The target is L-ectoine synthase from Enterobacterales.

Target sequence: MEFIKNRFCHWNGEHLVVDTMARSHKMVNSMGTGEGLVSFDGFGADLIRFSKDEGMQNHTHLGHHILFVLSGTGYVIYAGEKHKIEPGVCYFVNGQIDHAIKATSDLVMLVVGNNHCAVDSQDRTTLVPYREGTPEELKV

Starting minibinder sequence: MIEYDYDDISSEKRLEALAQLIELLHLLLEEVKKKKPDRERAKEIKKDMLNAIVYNMYAMGTKSEDIEEFVKESLLDD

The predicted pose of the binder on its target:
Amino acid sequence: MEFIKNRFCHWNGEHLVVDTMARSHKMVNSMGTGEGLVSFDGFGADLIRFSKDEGMQNHTHLGHHILFVLSGTGYVIYAGEKHKIEPGVCYFVNGQIDHAIKATSDLVMLVVGNNHCAVDSQDRTTLVPYREGTPEELKV
Amino acid sequence: MIEYDYDDISSEKRLEALAQLIELLHLLLEEVKKKKPDRERAKEIKKDMLNAIVYNMYAMGTKSEDIEEFVKESLLDD
């Protein structure tokens, strides 16, 4: 019997190292990829990735989630407000509030939440217009 | 049950809590993949994951009402 260990990152004693050899799927309505890690009792987790200048357009969805930046940098727009993200940052999203992501480097995040939809589901996100006054350089 | 010190929100402690969350996620994945998953154990792991998430939300300054809503929504489907 083969011993299988599905670990996507580990603590090396000083910082978190991302071990991303797992197969990813292109996410619907985004410029990134996602890997579904687990789904249980409406609760789920995904690993999501963007290349520099890619991200998720402004959108809403059912469910709420928390995002952890594992690697890279970028910006989040939440309710029209800009927030810088970098490794060690986590932030909460009420899914009914419009939000967006723009990567400024290769960006890897862990997403954990309720009312979890598969990363390739057509029902995962609902695109909405960016709020008036949003800087063009933050739009995807 | 894993418990966090809310008086220590240093970057190091937040990264440790994130590492613990990732280990718990791994355990949950292993449990739900079994032919006969132990649902009570999976619920216990989910609870420990929620505690790690709440610590990180708190340490990053998330509004208490958003933390409370996330926890409530995560537990409603028992």

All structures and binding effects described here come from computation rather than experiment.

## Mutant 1: I22L

In helix 1 of the starting binder, the first baseline, I22 rests against the target's F8, C9 and L16. With leucine in its place, the mutant ranks lower and is set aside. It has no reliably modelled binding mode, so a need for isoleucine's β-branched shape is only an inference.

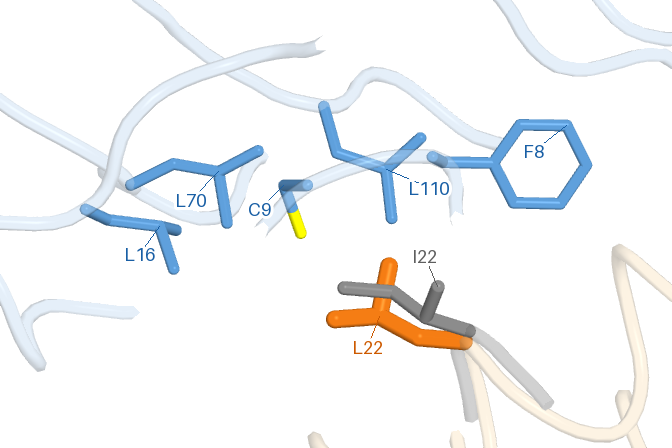
Binder substitution I22L, with the old side chain in gray, the new in orange, and target residues including F8, C9 and L16 in blue. Throughout, dashed lines are the polar contacts of just the one model drawn; some don't hold up in repeat predictions, and the text doesn't count them.

## Mutant 2: M60E

Glutamate replaces the binder's M60, a helix 2 residue that touches target C90. Predicted affinity rises sharply, and M60E enters the baseline. E60 still touches C90, while binder H26 gains a hydrogen bond to the backbone of target F8. The site may suit a polar side chain, though the local contacts do not explain so large a gain.

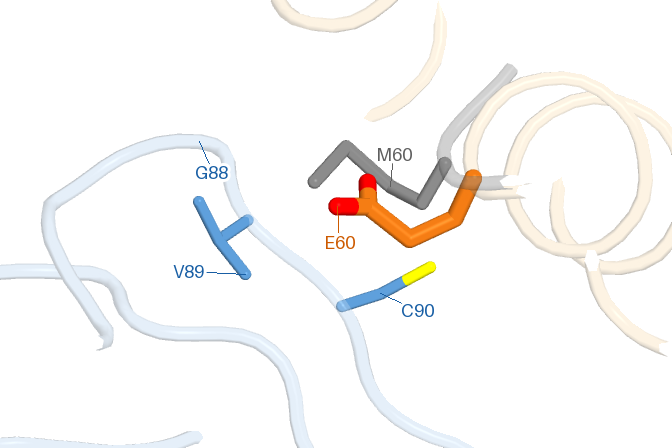
M60E beside target G88, V89 and C90.

## Mutant 3: L15R and D66G

Binder L15 in helix 1 lies against target W11, and binder D66 in helix 3 against target F92. The double mutant scores far below the baseline and is dropped. R15 still reaches W11, but G66 hardly meets F92. Glycine may cost both packing and helix stability, although its effect cannot be separated from the arginine's.

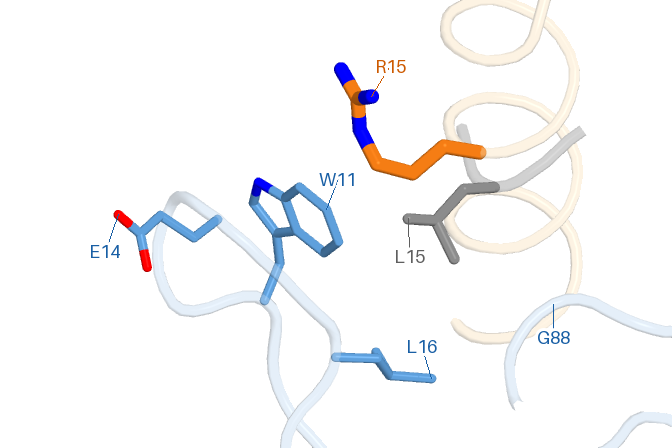
L15R near target W11, E14 and L16.

## Mutant 4: N56V

Binder N56, in helix 2, contacts target F68. The valine mutant underperforms badly in silico, so asparagine stays. V56 meets target I66 instead, while binder M57 loses I66 and binder I53 loses target V112. The branched side chain may disturb its neighbors' packing, despite being more hydrophobic.

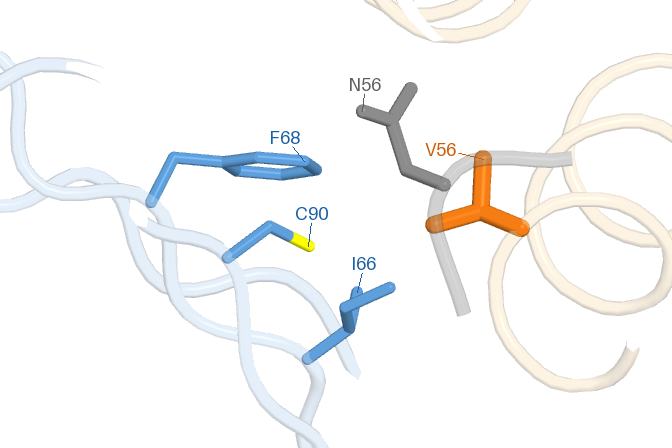
N56V with target I66, F68 and C90.

## Mutant 5: I22L

The substitution recurs, now in the M60E background, where binder I22 touches target F8 and C9. This mutant ranks far lower and is not kept. Again no dependable complex emerges, suggesting that the position distinguishes two isomers by shape.

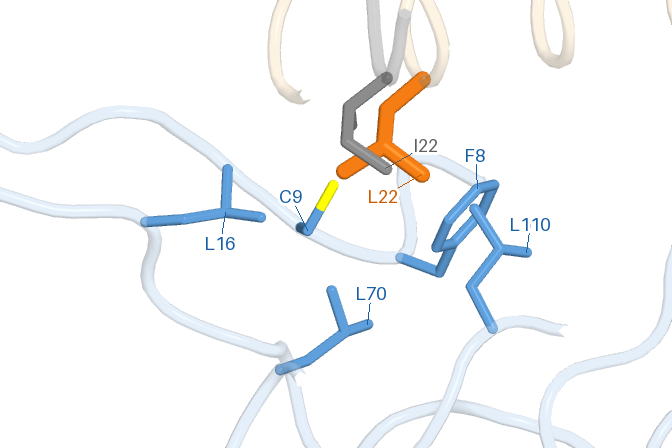
I22L in the M60E background, near target F8, C9 and L16.

## Mutant 6: L18V

From helix 1, binder L18 reaches the target's L16, F68 and L70. Predicted affinity falls with valine, and the baseline stands. V18 retains only F68, probably because it is too short to span this hydrophobic patch.

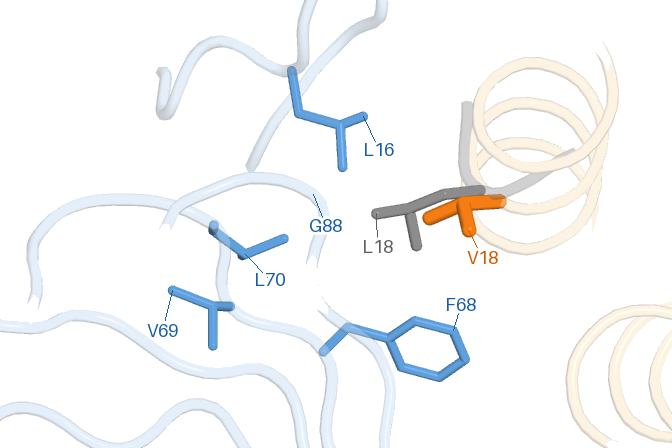
L18V facing target L16, F68 and L70.

## Mutant 7: H26E and D77N

Binder H26, in helix 1, contacts target I4, R7, F8 and C9 and hydrogen-bonds to the F8 backbone. D77, in the binder's terminal loop, grazes target D41. The double mutant outperforms the baseline in silico, and both substitutions are carried forward.

E26 forms a salt bridge with target R7. N77 hydrogen-bonds to the backbone of target D41, while binder K46 loses its salt bridge and hydrogen bond to that residue. Better charge matching is a plausible cause, since one acid is added beside an arginine and another is removed beside an aspartate. Neither substitution can be credited alone.

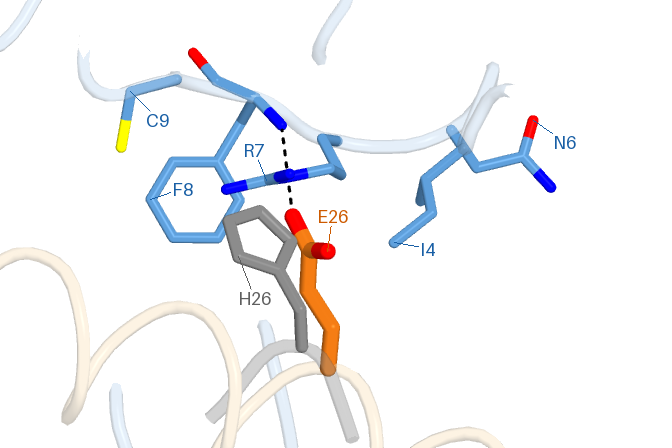
H26E with target N6, R7 and F8.

## Mutant 8: E73N

Binder E73 leans on target H64 from helix 3. The asparagine mutant scores about level with the baseline, which keeps E73. N73 makes the same contact, so the negative charge seems dispensable.

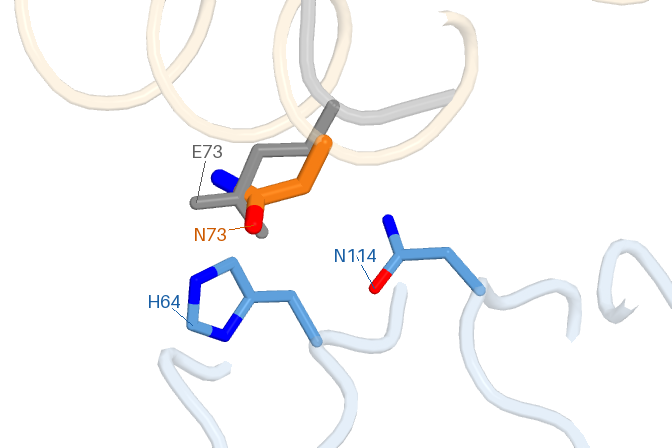
E73N beside target H64 and N114.

## Mutant 9: K43Y and F70K

Binder K43 in helix 2 touches target F40, and binder F70 in helix 3 nestles among target H64, H65, I66, F92 and G113. By the score, this mutant is far inferior, and it is discarded. No trustworthy bound arrangement is predicted. Putting a charge into the phenylalanine's largely nonpolar site is a likely cost, but K43Y may also contribute.

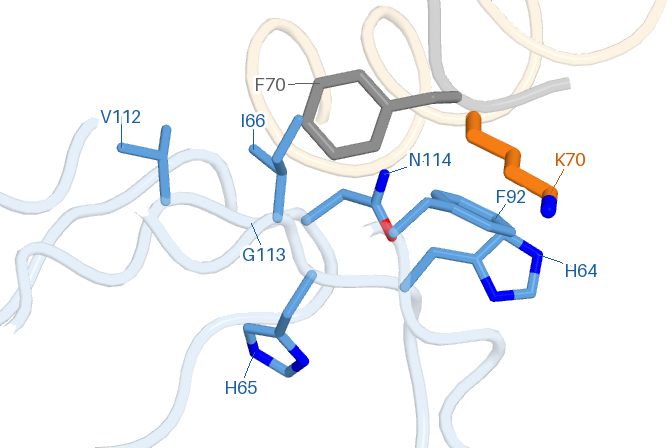
F70K laid onto the baseline's pose, among target H64, H65, I66 and F92.

## Mutant 10: L29V and I53L

Binder L29 in helix 1 contacts target V38, while binder I53 in helix 2 contacts target I66, F68 and V112. Predicted affinity is essentially unchanged, and neither substitution is adopted. V29 adds target L37 and L53 adds target F43, but binder E60 loses a hydrogen bond to the target's C90 backbone, present since mutant 7. These and other gains and losses may cancel.

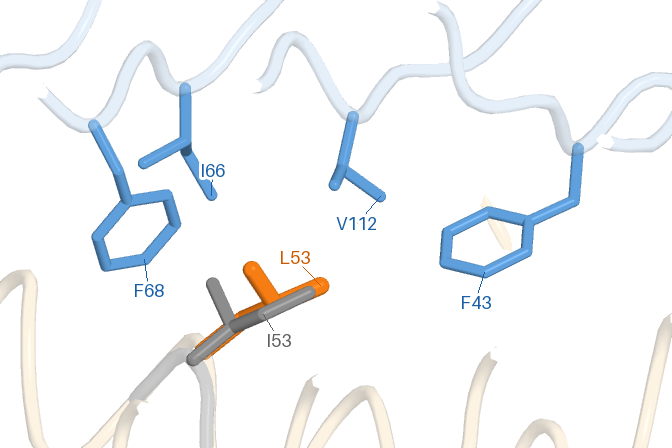
I53L with target F43, I66, F68 and V112.

## Mutant 11: R14I

R14, in the binder's helix 1, only brushes target G88. The isoleucine mutant ranks lower, so arginine remains. I14 is just as marginal a contact, but binder E26 loses its salt bridge to target R7 and binder E60 its hydrogen bond. With little changing locally, the effect may be indirect.

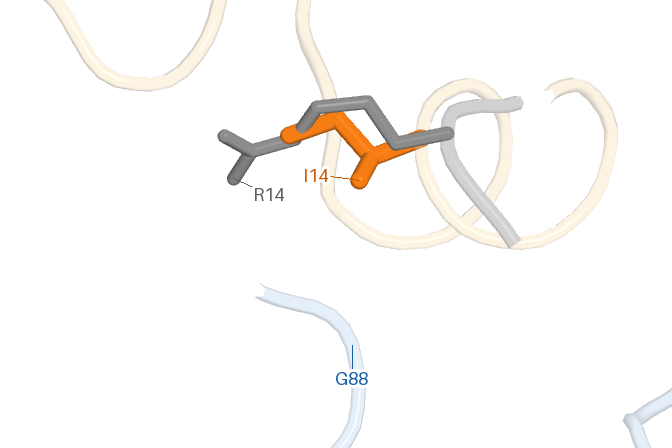
R14I near target G88.

## Mutant 12: D66L

Leucine replaces binder D66, the helix 3 residue lying against target F92. Predicted affinity falls steeply, and the baseline is retained. L66 still meets F92, and the distant salt bridge from binder E26 to target R7 disappears, which hardly explains the size of the drop. Together with mutant 3, this suggests that aspartate's charge or polarity matters even beside an aromatic ring.

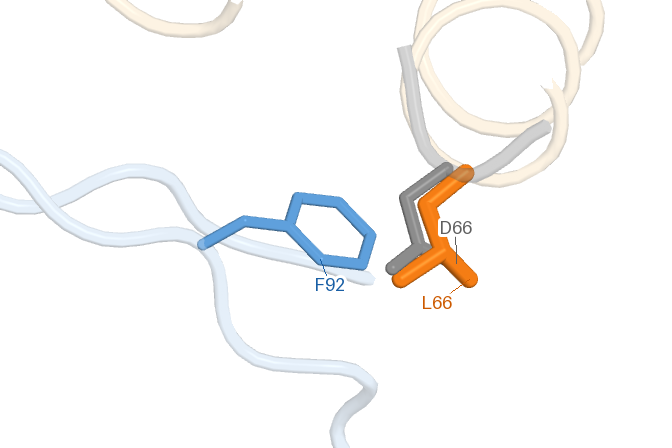
D66L against target F92.

## Mutant 13: R14G and R39K

Binder R14 skims target G88, whereas binder R39, in helix 2, rests on target F40 and forms a salt bridge with target D41. The mutant scores well below the baseline, and both arginines stay. G14 has no stable target contact. K39 scarcely reaches F40 and loses the bridge, although binder K46 now pairs with D41. Lysine's shorter reach, glycine's weak helix propensity or both could be responsible.

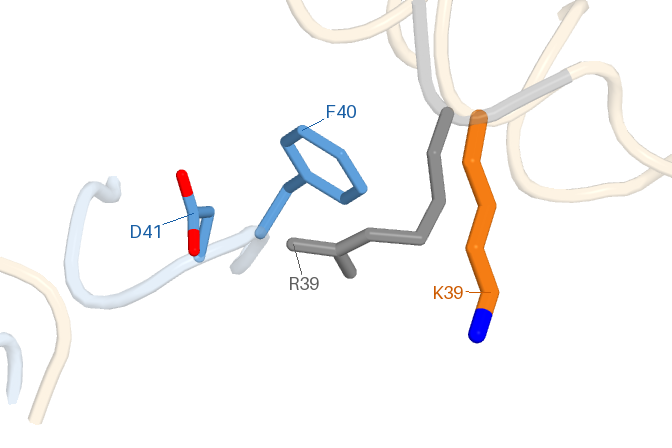
R39K beside target F40 and D41.

## Mutant 14: E60S

At this stage binder E60 touches target V89 and C90 and hydrogen-bonds to the C90 backbone. The serine mutant greatly underperforms in silico and is set aside. S60 still touches C90 but loses V89 and the hydrogen bond. Since methionine also ranks far below glutamate, the position seems to favor length combined with a polar or charged tip.

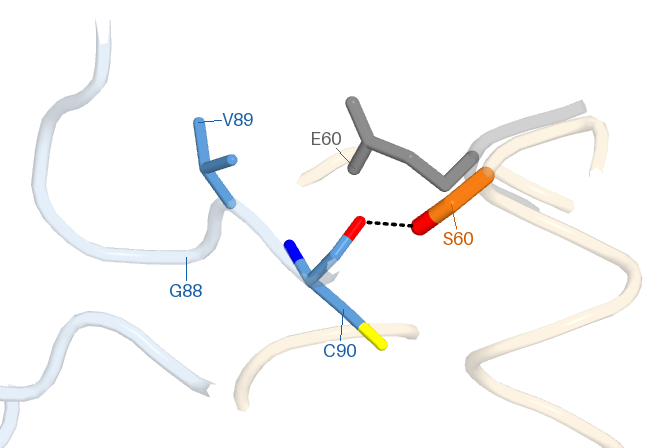
E60S with target G88, V89 and C90.

## Mutant 15: L25I

Binder L25, in helix 1, sits among target F8, L37, V38 and A45. The isoleucine mutant is superior by the score and becomes the baseline. I25 keeps L37 and A45, gives up F8 and V38, and reaches target L110. Its branching may fit this hydrophobic strand surface better. Binder E60 loses its hydrogen bond here, so that bond alone is unlikely to explain glutamate's value.

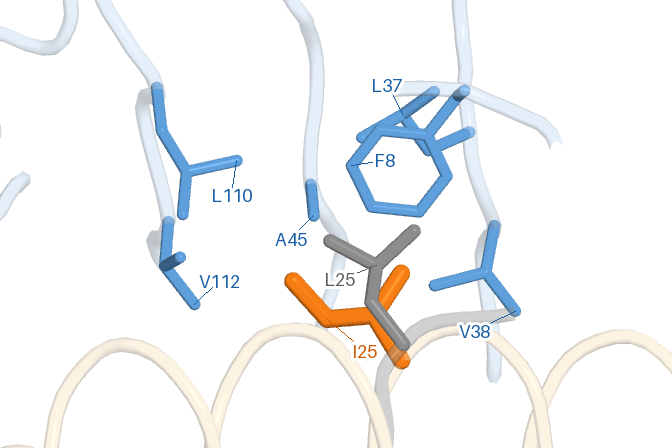
L25I among target F8, L37, V38, A45 and L110.

## Mutant 16: I25E

Glutamate now takes the place of binder I25, which contacts target L37, A45 and L110. The mutant ranks far lower, and isoleucine is kept. The complex cannot be modelled with confidence. Burying a carboxylate among nonpolar side chains probably costs hydration that nothing at the site repays.

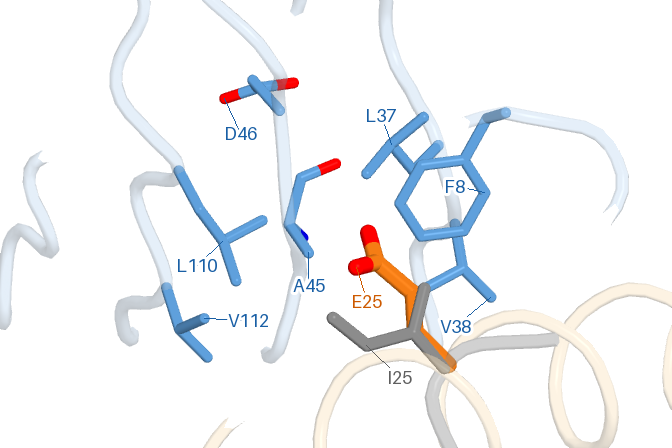
I25E laid onto the baseline's pose, near target L37, A45 and L110.

## What the target wants from a binder

The best design overall is mutant 15, which carries L25I, H26E, M60E and D77N and ranks far above the start.

Final sequence: MIEYDYDDISSEKRLEALAQLIELIELLLEEVKKKKPDRERAKEIKKDMLNAIVYNMYAEGTKSEDIEEFVKESLLND

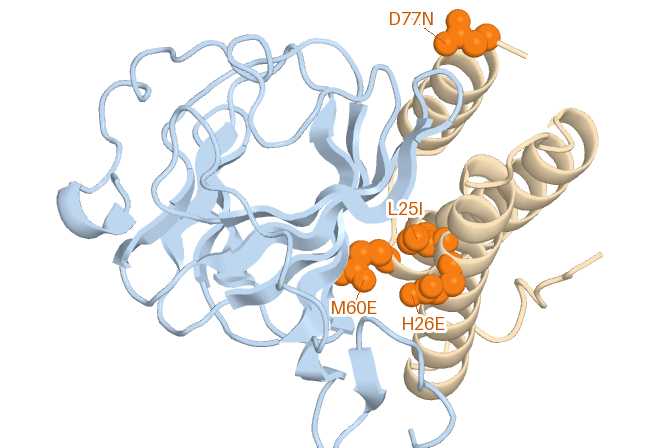
The final complex, with the target in pale blue, the binder in pale orange and the side chains that differ from the start as orange spheres.

The predictions favor a binder that covers the target's hydrophobic strands and neighboring loop with closely fitted side chains. In helix 1, this means leucine at 18 against target F68, isoleucine at 22 against target F8 and C9, and isoleucine at 25 against target L37, A45 and L110. Binder I53 and F70 extend the packing to target I66, V112 and F92. Positions 29 and 53 tolerate a paired aliphatic exchange, and position 73 accepts asparagine.

Among polar residues, the predictions favor glutamate at 60 beside target C90, asparagine at 56, aspartate at 66 and arginine at 14. They also favor the binder pair E26 and N77, facing target R7 and D41, although the R7 salt bridge is absent from the final model. Binder R39, which bridges to target D41, appears worth keeping on the evidence of a double mutant.

The changes to avoid, by these predictions, are an acid at 25, leucine at 22, shorter side chains at 18 or 60, and hydrophobic replacements at 14, 56 or 66. Lysine at 70 and glycine within the helices are also suspect, though each appears only alongside another substitution.